User: The target is the BON domain protein from Symmachiella.

Target sequence: MPGLVREDRKRNRLNSRDAEIEESVLENLRATSISFGESIACQCQDGRLVLTGTLPSYYHKQLAQEIAGQVEGVRVVINQIQVDFAKSSRPR

Starting nanobody, numbered sequentially like the target: EVQLVESGGGLVQAGESLRLSCAASGSTSNILLWGWYRQPPGKQREGVAAIFKSGTAIYAESVKGRFAISKANAKNTVYLQMNSLRPEDTAVYYCKVLQNGRGYWGQGTQVTVSS

Folding the sequences together gives this model.
């Protein structure tokens, strides 16, 4: 399947650019809060950035979304972060 | 490097208003967002409000409808208008910026709200 191999190489090239976007987003999130860096993951595909994780409030969820959207190359942010109001009070 | 100085704190009665200022100096290019944080007595520092380069503002639930963040780009200054103050708003208020992937803090200004 020659066409399948060519599609994989295209996706690898896009994944490399997407990885640079992911690193930039995570850098800005960590600079905002260490807990963002520990609690949030992101995945980018062709400028579509998906945020996942758990945060203690809607304020934090919105803050993460706006920070991610400021990074060059991000065309859209899909915010799948869950809000757990009890996170800061959980035993660890 | 950016330097931040907060001002406008003080002692007020419950229900009154205060306006905090955060003046940025030094290298002020590439600031992505300005934030106000506060640390109540004996508690952890918490986010209050943030404003982005785009002008988008976000607020903690506890202050929505009472506090307003704004910026004056020509003055490199961010303001926090605090209306209908309550004793639980008593805290040291800090300005923070995110610039070039780094966070920078001001020294803080005390706000005390008496009942």

All structures and outcomes here are computed, and none has been confirmed by experiment.

What is the predicted effect of L32Y+F52W+G101R on binding, in brief?

Expert: Strongly negative. Originally, the binder's F52 in CDR2 lies against target L63, E66, I67 and Q70, its L32 in CDR1 meets target Q70, and its G101 in CDR3 grazes target E27, N28 and A31. The mutant has no reliable docked position. All three replacements are larger, so crowding is plausible.

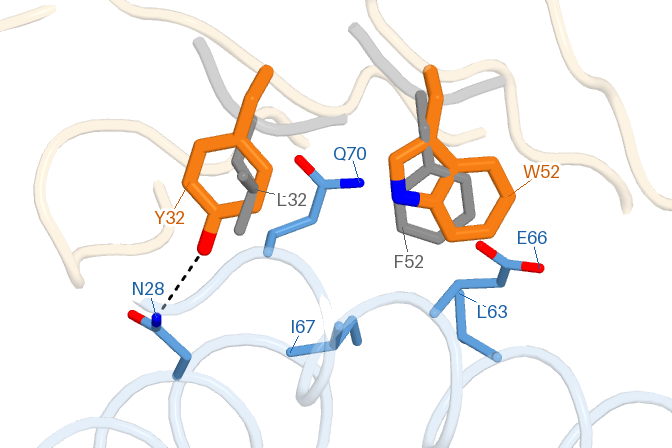
F52W and L32Y near target N28, L63, E66, I67 and Q70, with old side chains gray, new ones orange and target residues blue. The close-ups each come from a single predicted structure, whose polar contacts are dashed; some don't hold up in repeat predictions, and the text doesn't count them.

User: Does F52D+G101L+G103S reduce predicted binding?

Expert: Yes, sharply, leaving no dependable pose. Aspartate puts a negative charge where a ring covered the target's hydrophobic L63 and I67, close to its acidic E66. That looks costly, though replacing the CDR3 glycines near target A31 could also contribute.

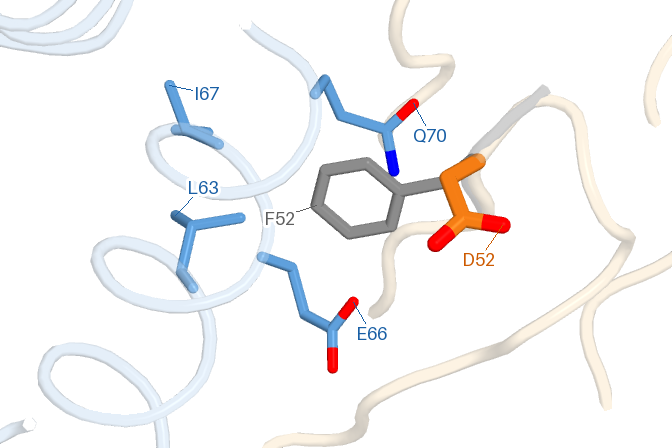
F52D laid onto the earlier pose, beside target L63, E66, I67 and Q70.

User: How does A50G+G101W affect the computed favourability of binding?

Expert: It goes far down, and the binder's placement becomes uncertain. Its A50 in CDR2 only brushed target Y59 and L63. Glycine may loosen that strand, or tryptophan may be too bulky beside target E27, N28 and A31.

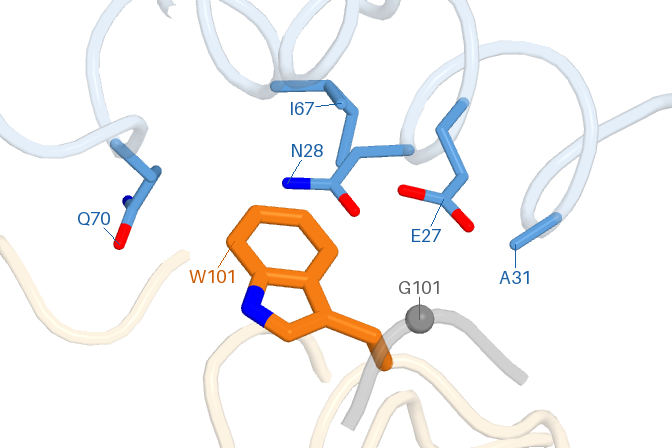
G101W with target E27, N28, A31, I67 and Q70.

User: Is Y59F+L98A+G101A expected to make the binder stick better?

Expert: Yes, it improves predicted binding and becomes the best design so far. In CDR3, A98 keeps the leucine's contact with target A31 but gives up N28, while A101 settles against target E27. The binder's F59 only skims target Y59 and Q62. Elsewhere, binder L32 reaches target N28, and binder T56 and I58 reach target E66. This suggests a snugger fit, though no single edit can be credited.

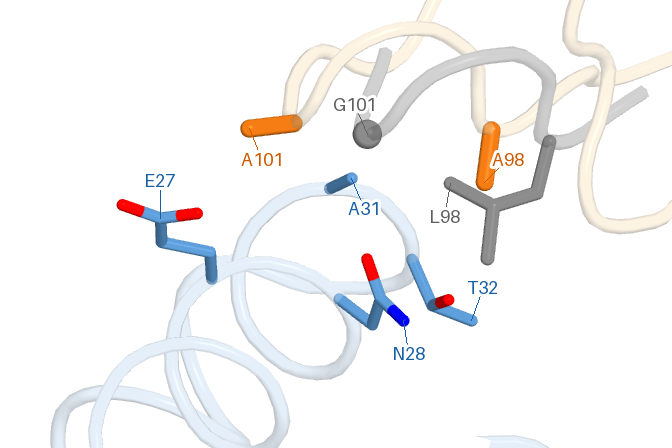
L98A and G101A with target E27, N28, A31 and T32.

User: Is the interaction likely to be reinforced by L33G+S54T+T56V?

Expert: No, likely badly undermined. The binder's L33 in CDR1 rested on target T32 and I67, and glycine has no side chain to do so. In CDR2, T54 leans on target Q70 and V56 stays against E66, but binder I58 loses target E66 and binder A98 loses target A31. The missing leucine is a plausible cause.

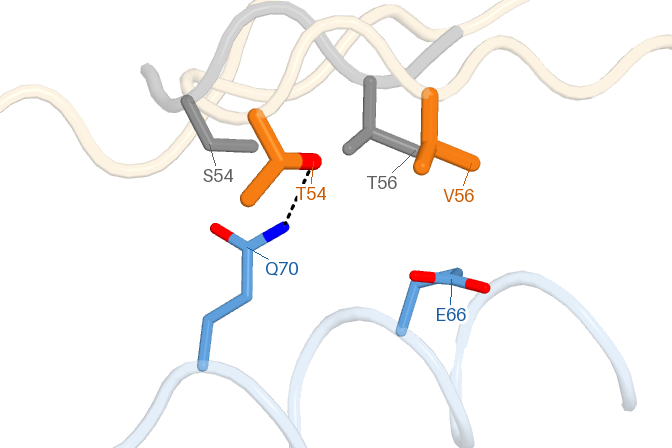
T56V and S54T with target E66 and Q70.

User: Predict the outcome of A57T+G103P on complex formation.

Expert: It is predicted to be favoured, making this the best design so far. The binder's G103 had a backbone hydrogen bond with target A31, whereas proline sits against target T32. Binder A98 also gains target T32, while binder A101 lets go of target E27. Binder position 57 makes no lasting contact either way. Proline may stiffen CDR3 usefully, but its effect is not isolated.

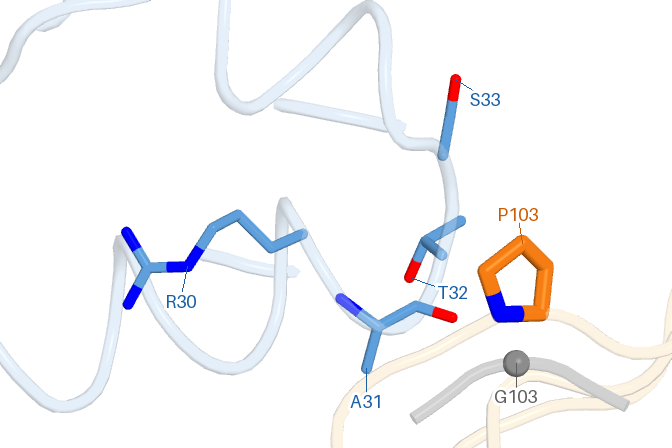
G103P with target R30, A31, T32 and S33.

User: What does F52Y do to predicted binding?

Expert: The effect is strongly negative, with no trustworthy pose remaining. Only a hydroxyl is added to the ring that lay across target L63, E66, I67 and Q70. That spot probably has neither room nor a partner for it.

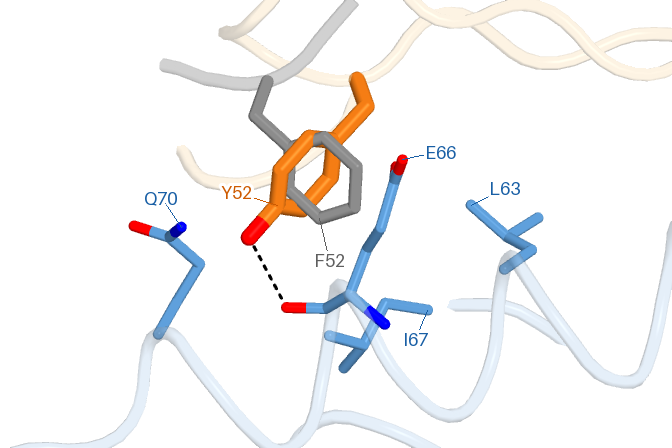
F52Y with target L63, E66, I67 and Q70.

User: Does T56S+K96T+A98Y weaken modelled binding?

Expert: Yes, greatly, and the docking becomes unreliable. The binder's K96 donated a hydrogen bond to the backbone of target T32, which threonine is probably too short to reach. Tyrosine may also crowd target T32, where alanine fitted. Binder T56 had only faint contact with target E66 and Q70.

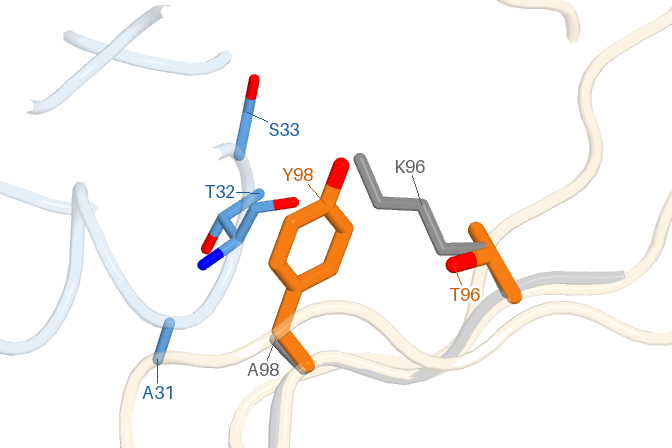
A98Y and K96T laid onto the earlier pose, beside target A31, T32 and S33.

User: How is the computed favourability of binding affected by A98S?

Expert: It drops steeply. Serine swaps the alanine's nonpolar contact with target T32 for a hydrogen bond to it. The new bond may not repay the cost of taking a hydroxyl out of water.

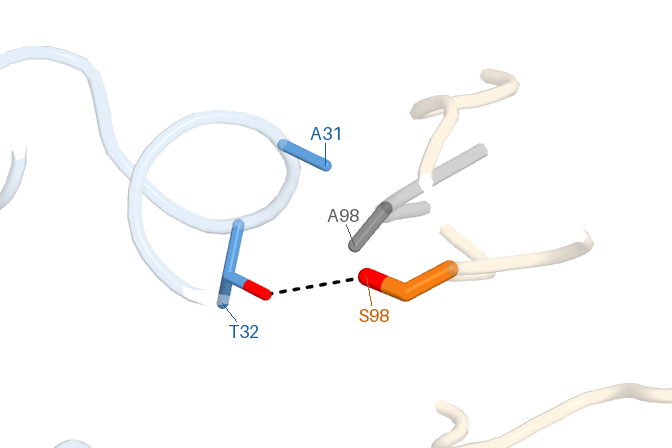
A98S with target A31 and T32.

User: Should L33V+R102W make the binder stick better?

Expert: No, predicted binding is much worse. Valine, shorter than leucine, loses target I67 and hardly reaches target T32. In CDR3, R102 brushed target R30 and A31, and tryptophan brushes only A31. The shortened side chain at 33 seems the likelier cause.

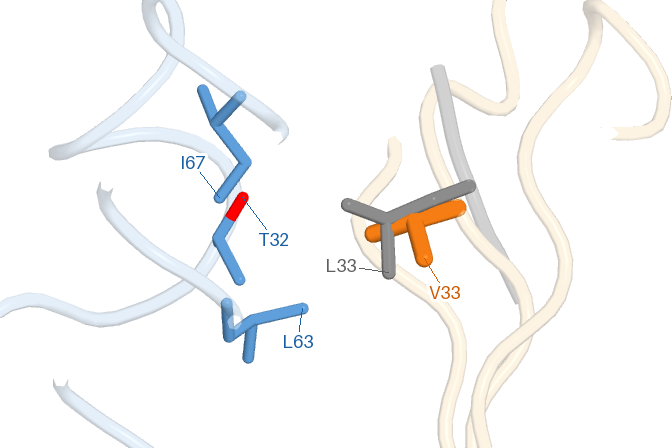
L33V with target T32, L63 and I67.

User: Is A98P likely to reinforce the interaction?

Expert: No, likely undermined. Proline touches target A31 as well as the T32 that alanine met, so the contacts don't explain the loss. Its ring may strain the CDR3 backbone.

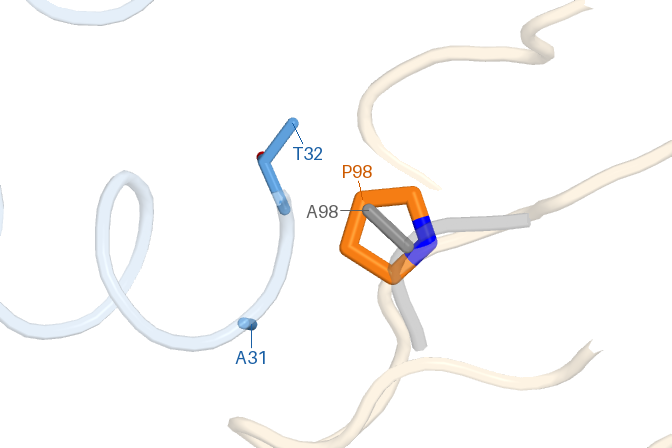
A98P with target A31 and T32.

User: What is predicted for complex formation with S54N?

Expert: It is predicted to be favoured, and this mutant becomes the best design so far. Serine and asparagine both hydrogen bond to target Q70, so the partner is unchanged. The longer amide may simply meet it at a better distance or angle.

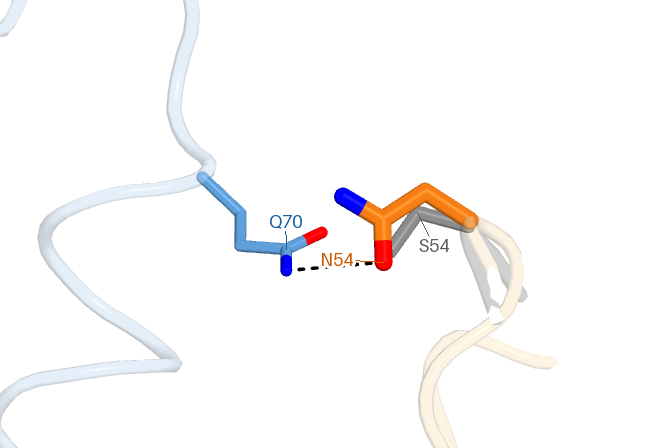
S54N with target Q70.

User: What is the predicted effect of L33I+N54G?

Expert: Strongly negative. Glycine gives up the hydrogen bond to target Q70, and isoleucine keeps target I67 but loses T32. Binder A98 and P103 also leave target T32, and binder A50 loses a backbone hydrogen bond to target Y59. New contacts from binder K96, A101 and P103, to target T32, E27 and A31 respectively, apparently cannot compensate.

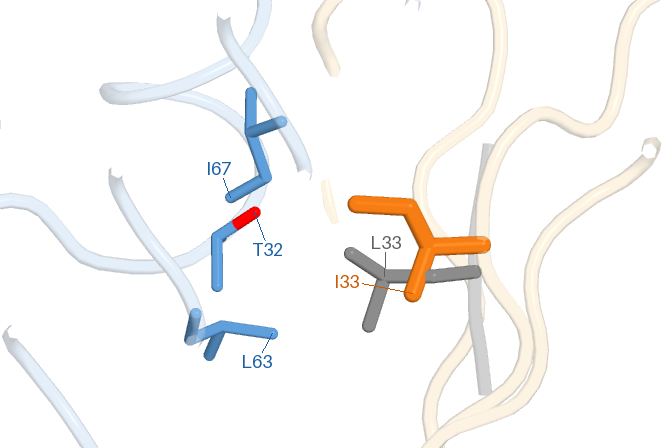
L33I with target T32, L63 and I67.

User: Does A98M reduce predicted binding?

Expert: Yes, severely. Methionine touches target A31 and T32 just as alanine did, but binder L32 shifts from target N28 to Q70, binder L33 loses target T32, and binder A50 loses its bond to target Y59. The longer side chain seems to push the binder out of position.

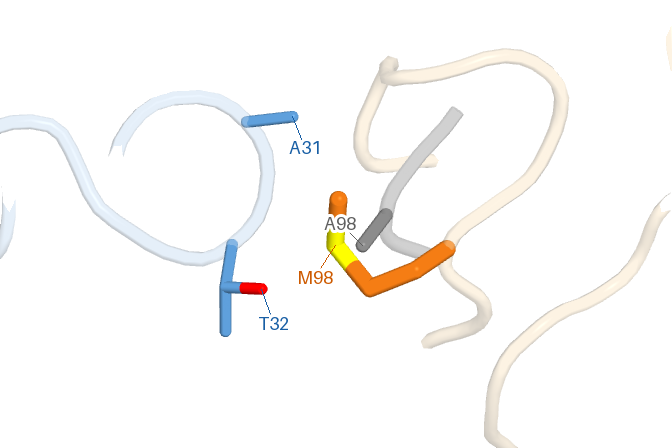
A98M with target A31 and T32.

User: With N54 now in place, how does F52Y affect the computed favourability of binding?

Expert: It falls a long way again, with no credible pose. The site formed by target L63, E66, I67 and Q70 still appears to need a ring without the hydroxyl.

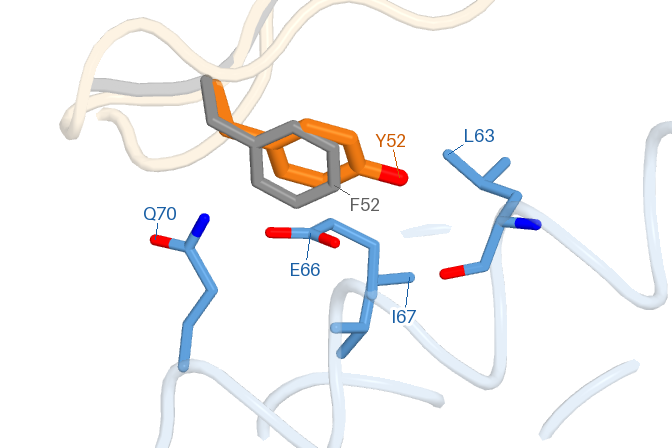
F52Y laid onto the earlier pose, beside target L63, E66, I67 and Q70.

User: Is L32S+N54D+N100V expected to make the binder stick better?

Expert: No, predicted binding is far worse and the pose is uncertain. Serine removes the leucine that rested on target N28. Aspartate cannot donate a hydrogen bond to target Q70 as asparagine can, and adds charge to the helix face bearing E66. Binder N100 only grazed target E27 and A31. The blame cannot be divided among them.

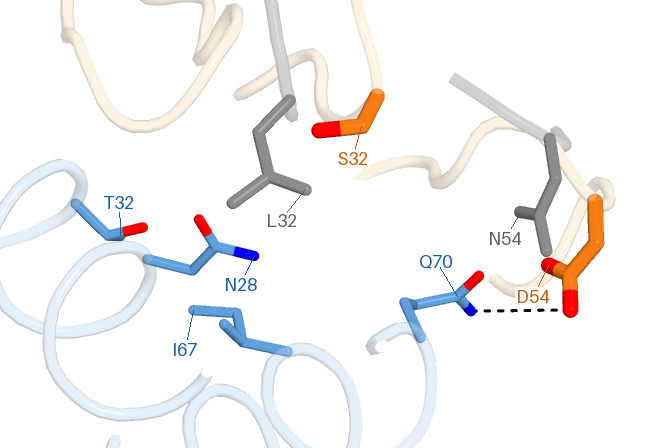
L32S and N54D with target N28, T32, I67 and Q70.

User: Is the interaction likely to be reinforced by A50G?

Expert: No, likely much weakened. The backbone hydrogen bond to target Y59 survives, but binder L33 slides from target T32 and I67 to L63, and binder P103 loses target T32. The alanine's methyl group may help hold the neighbouring loops in place.

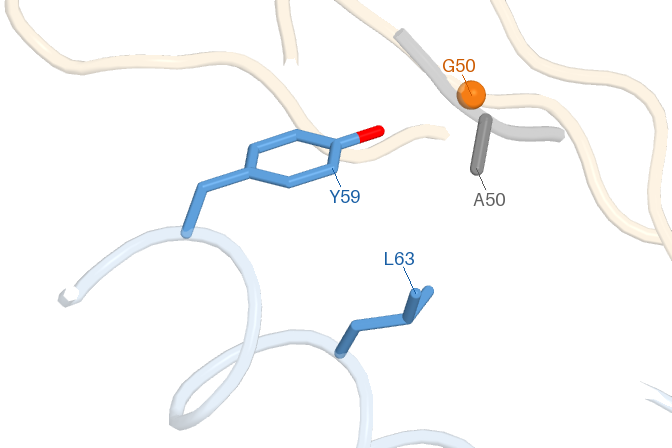
A50G with target Y59 and L63.

User: Predict the outcome of L33F+F52Y+T56K on complex formation.

Expert: It is predicted to be strongly disfavoured, with no convincing docked arrangement. Lysine could in principle pair with target E66, which T56 touched, while phenylalanine may crowd the leucine's place against target T32 and I67. F52Y is already damaging alone, so this says little about the other two.

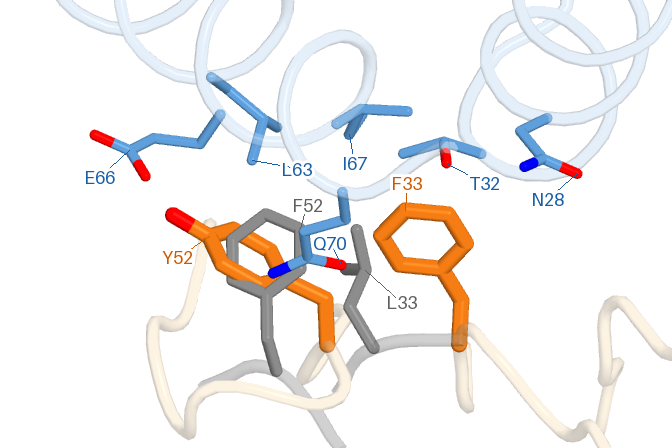
F52Y and L33F with target N28, T32, L63, E66, I67 and Q70.

User: Which design is best overall, and what does this target want?

Expert: The best carries S54N+A57T+Y59F+L98A+G101A+G103P. It is predicted to bind far better than the start, with a confidently modelled interface.

Final sequence: EVQLVESGGGLVQAGESLRLSCAASGSTSNILLWGWYRQPPGKQREGVAAIFKNGTTIFAESVKGRFAISKANAKNTVYLQMNSLRPEDTAVYYCKVAQNARPYWGQGTQVTVSS

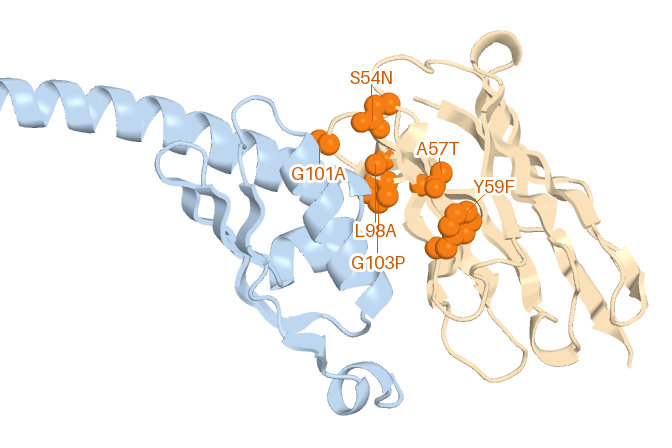
The final complex, with the target pale blue, the binder pale orange and side chains that differ from the start as orange spheres.

The predictions favour nonpolar cover for the target helix running from Y59 to Q70. Binder F52 lies on target L63, E66, I67 and Q70, flanked by binder I58 and T56, while binder L33 bridges target I67 and T32. Near target A31 and T32, the preference is for a small nonpolar alanine at binder 98, with P103 alongside and binder L32 against target N28.

The favoured polar anchors are binder N54 to target Q70, binder K96 to the backbone of target T32, and the backbone of binder A49 and A50 to target Y59.

The clearest things to avoid are tyrosine at binder 52, glycine at 50, and serine, proline or methionine at 98. Replacing binder L33 or K96, or putting a large residue at 101, also fares poorly in the predictions, though only ever alongside other edits.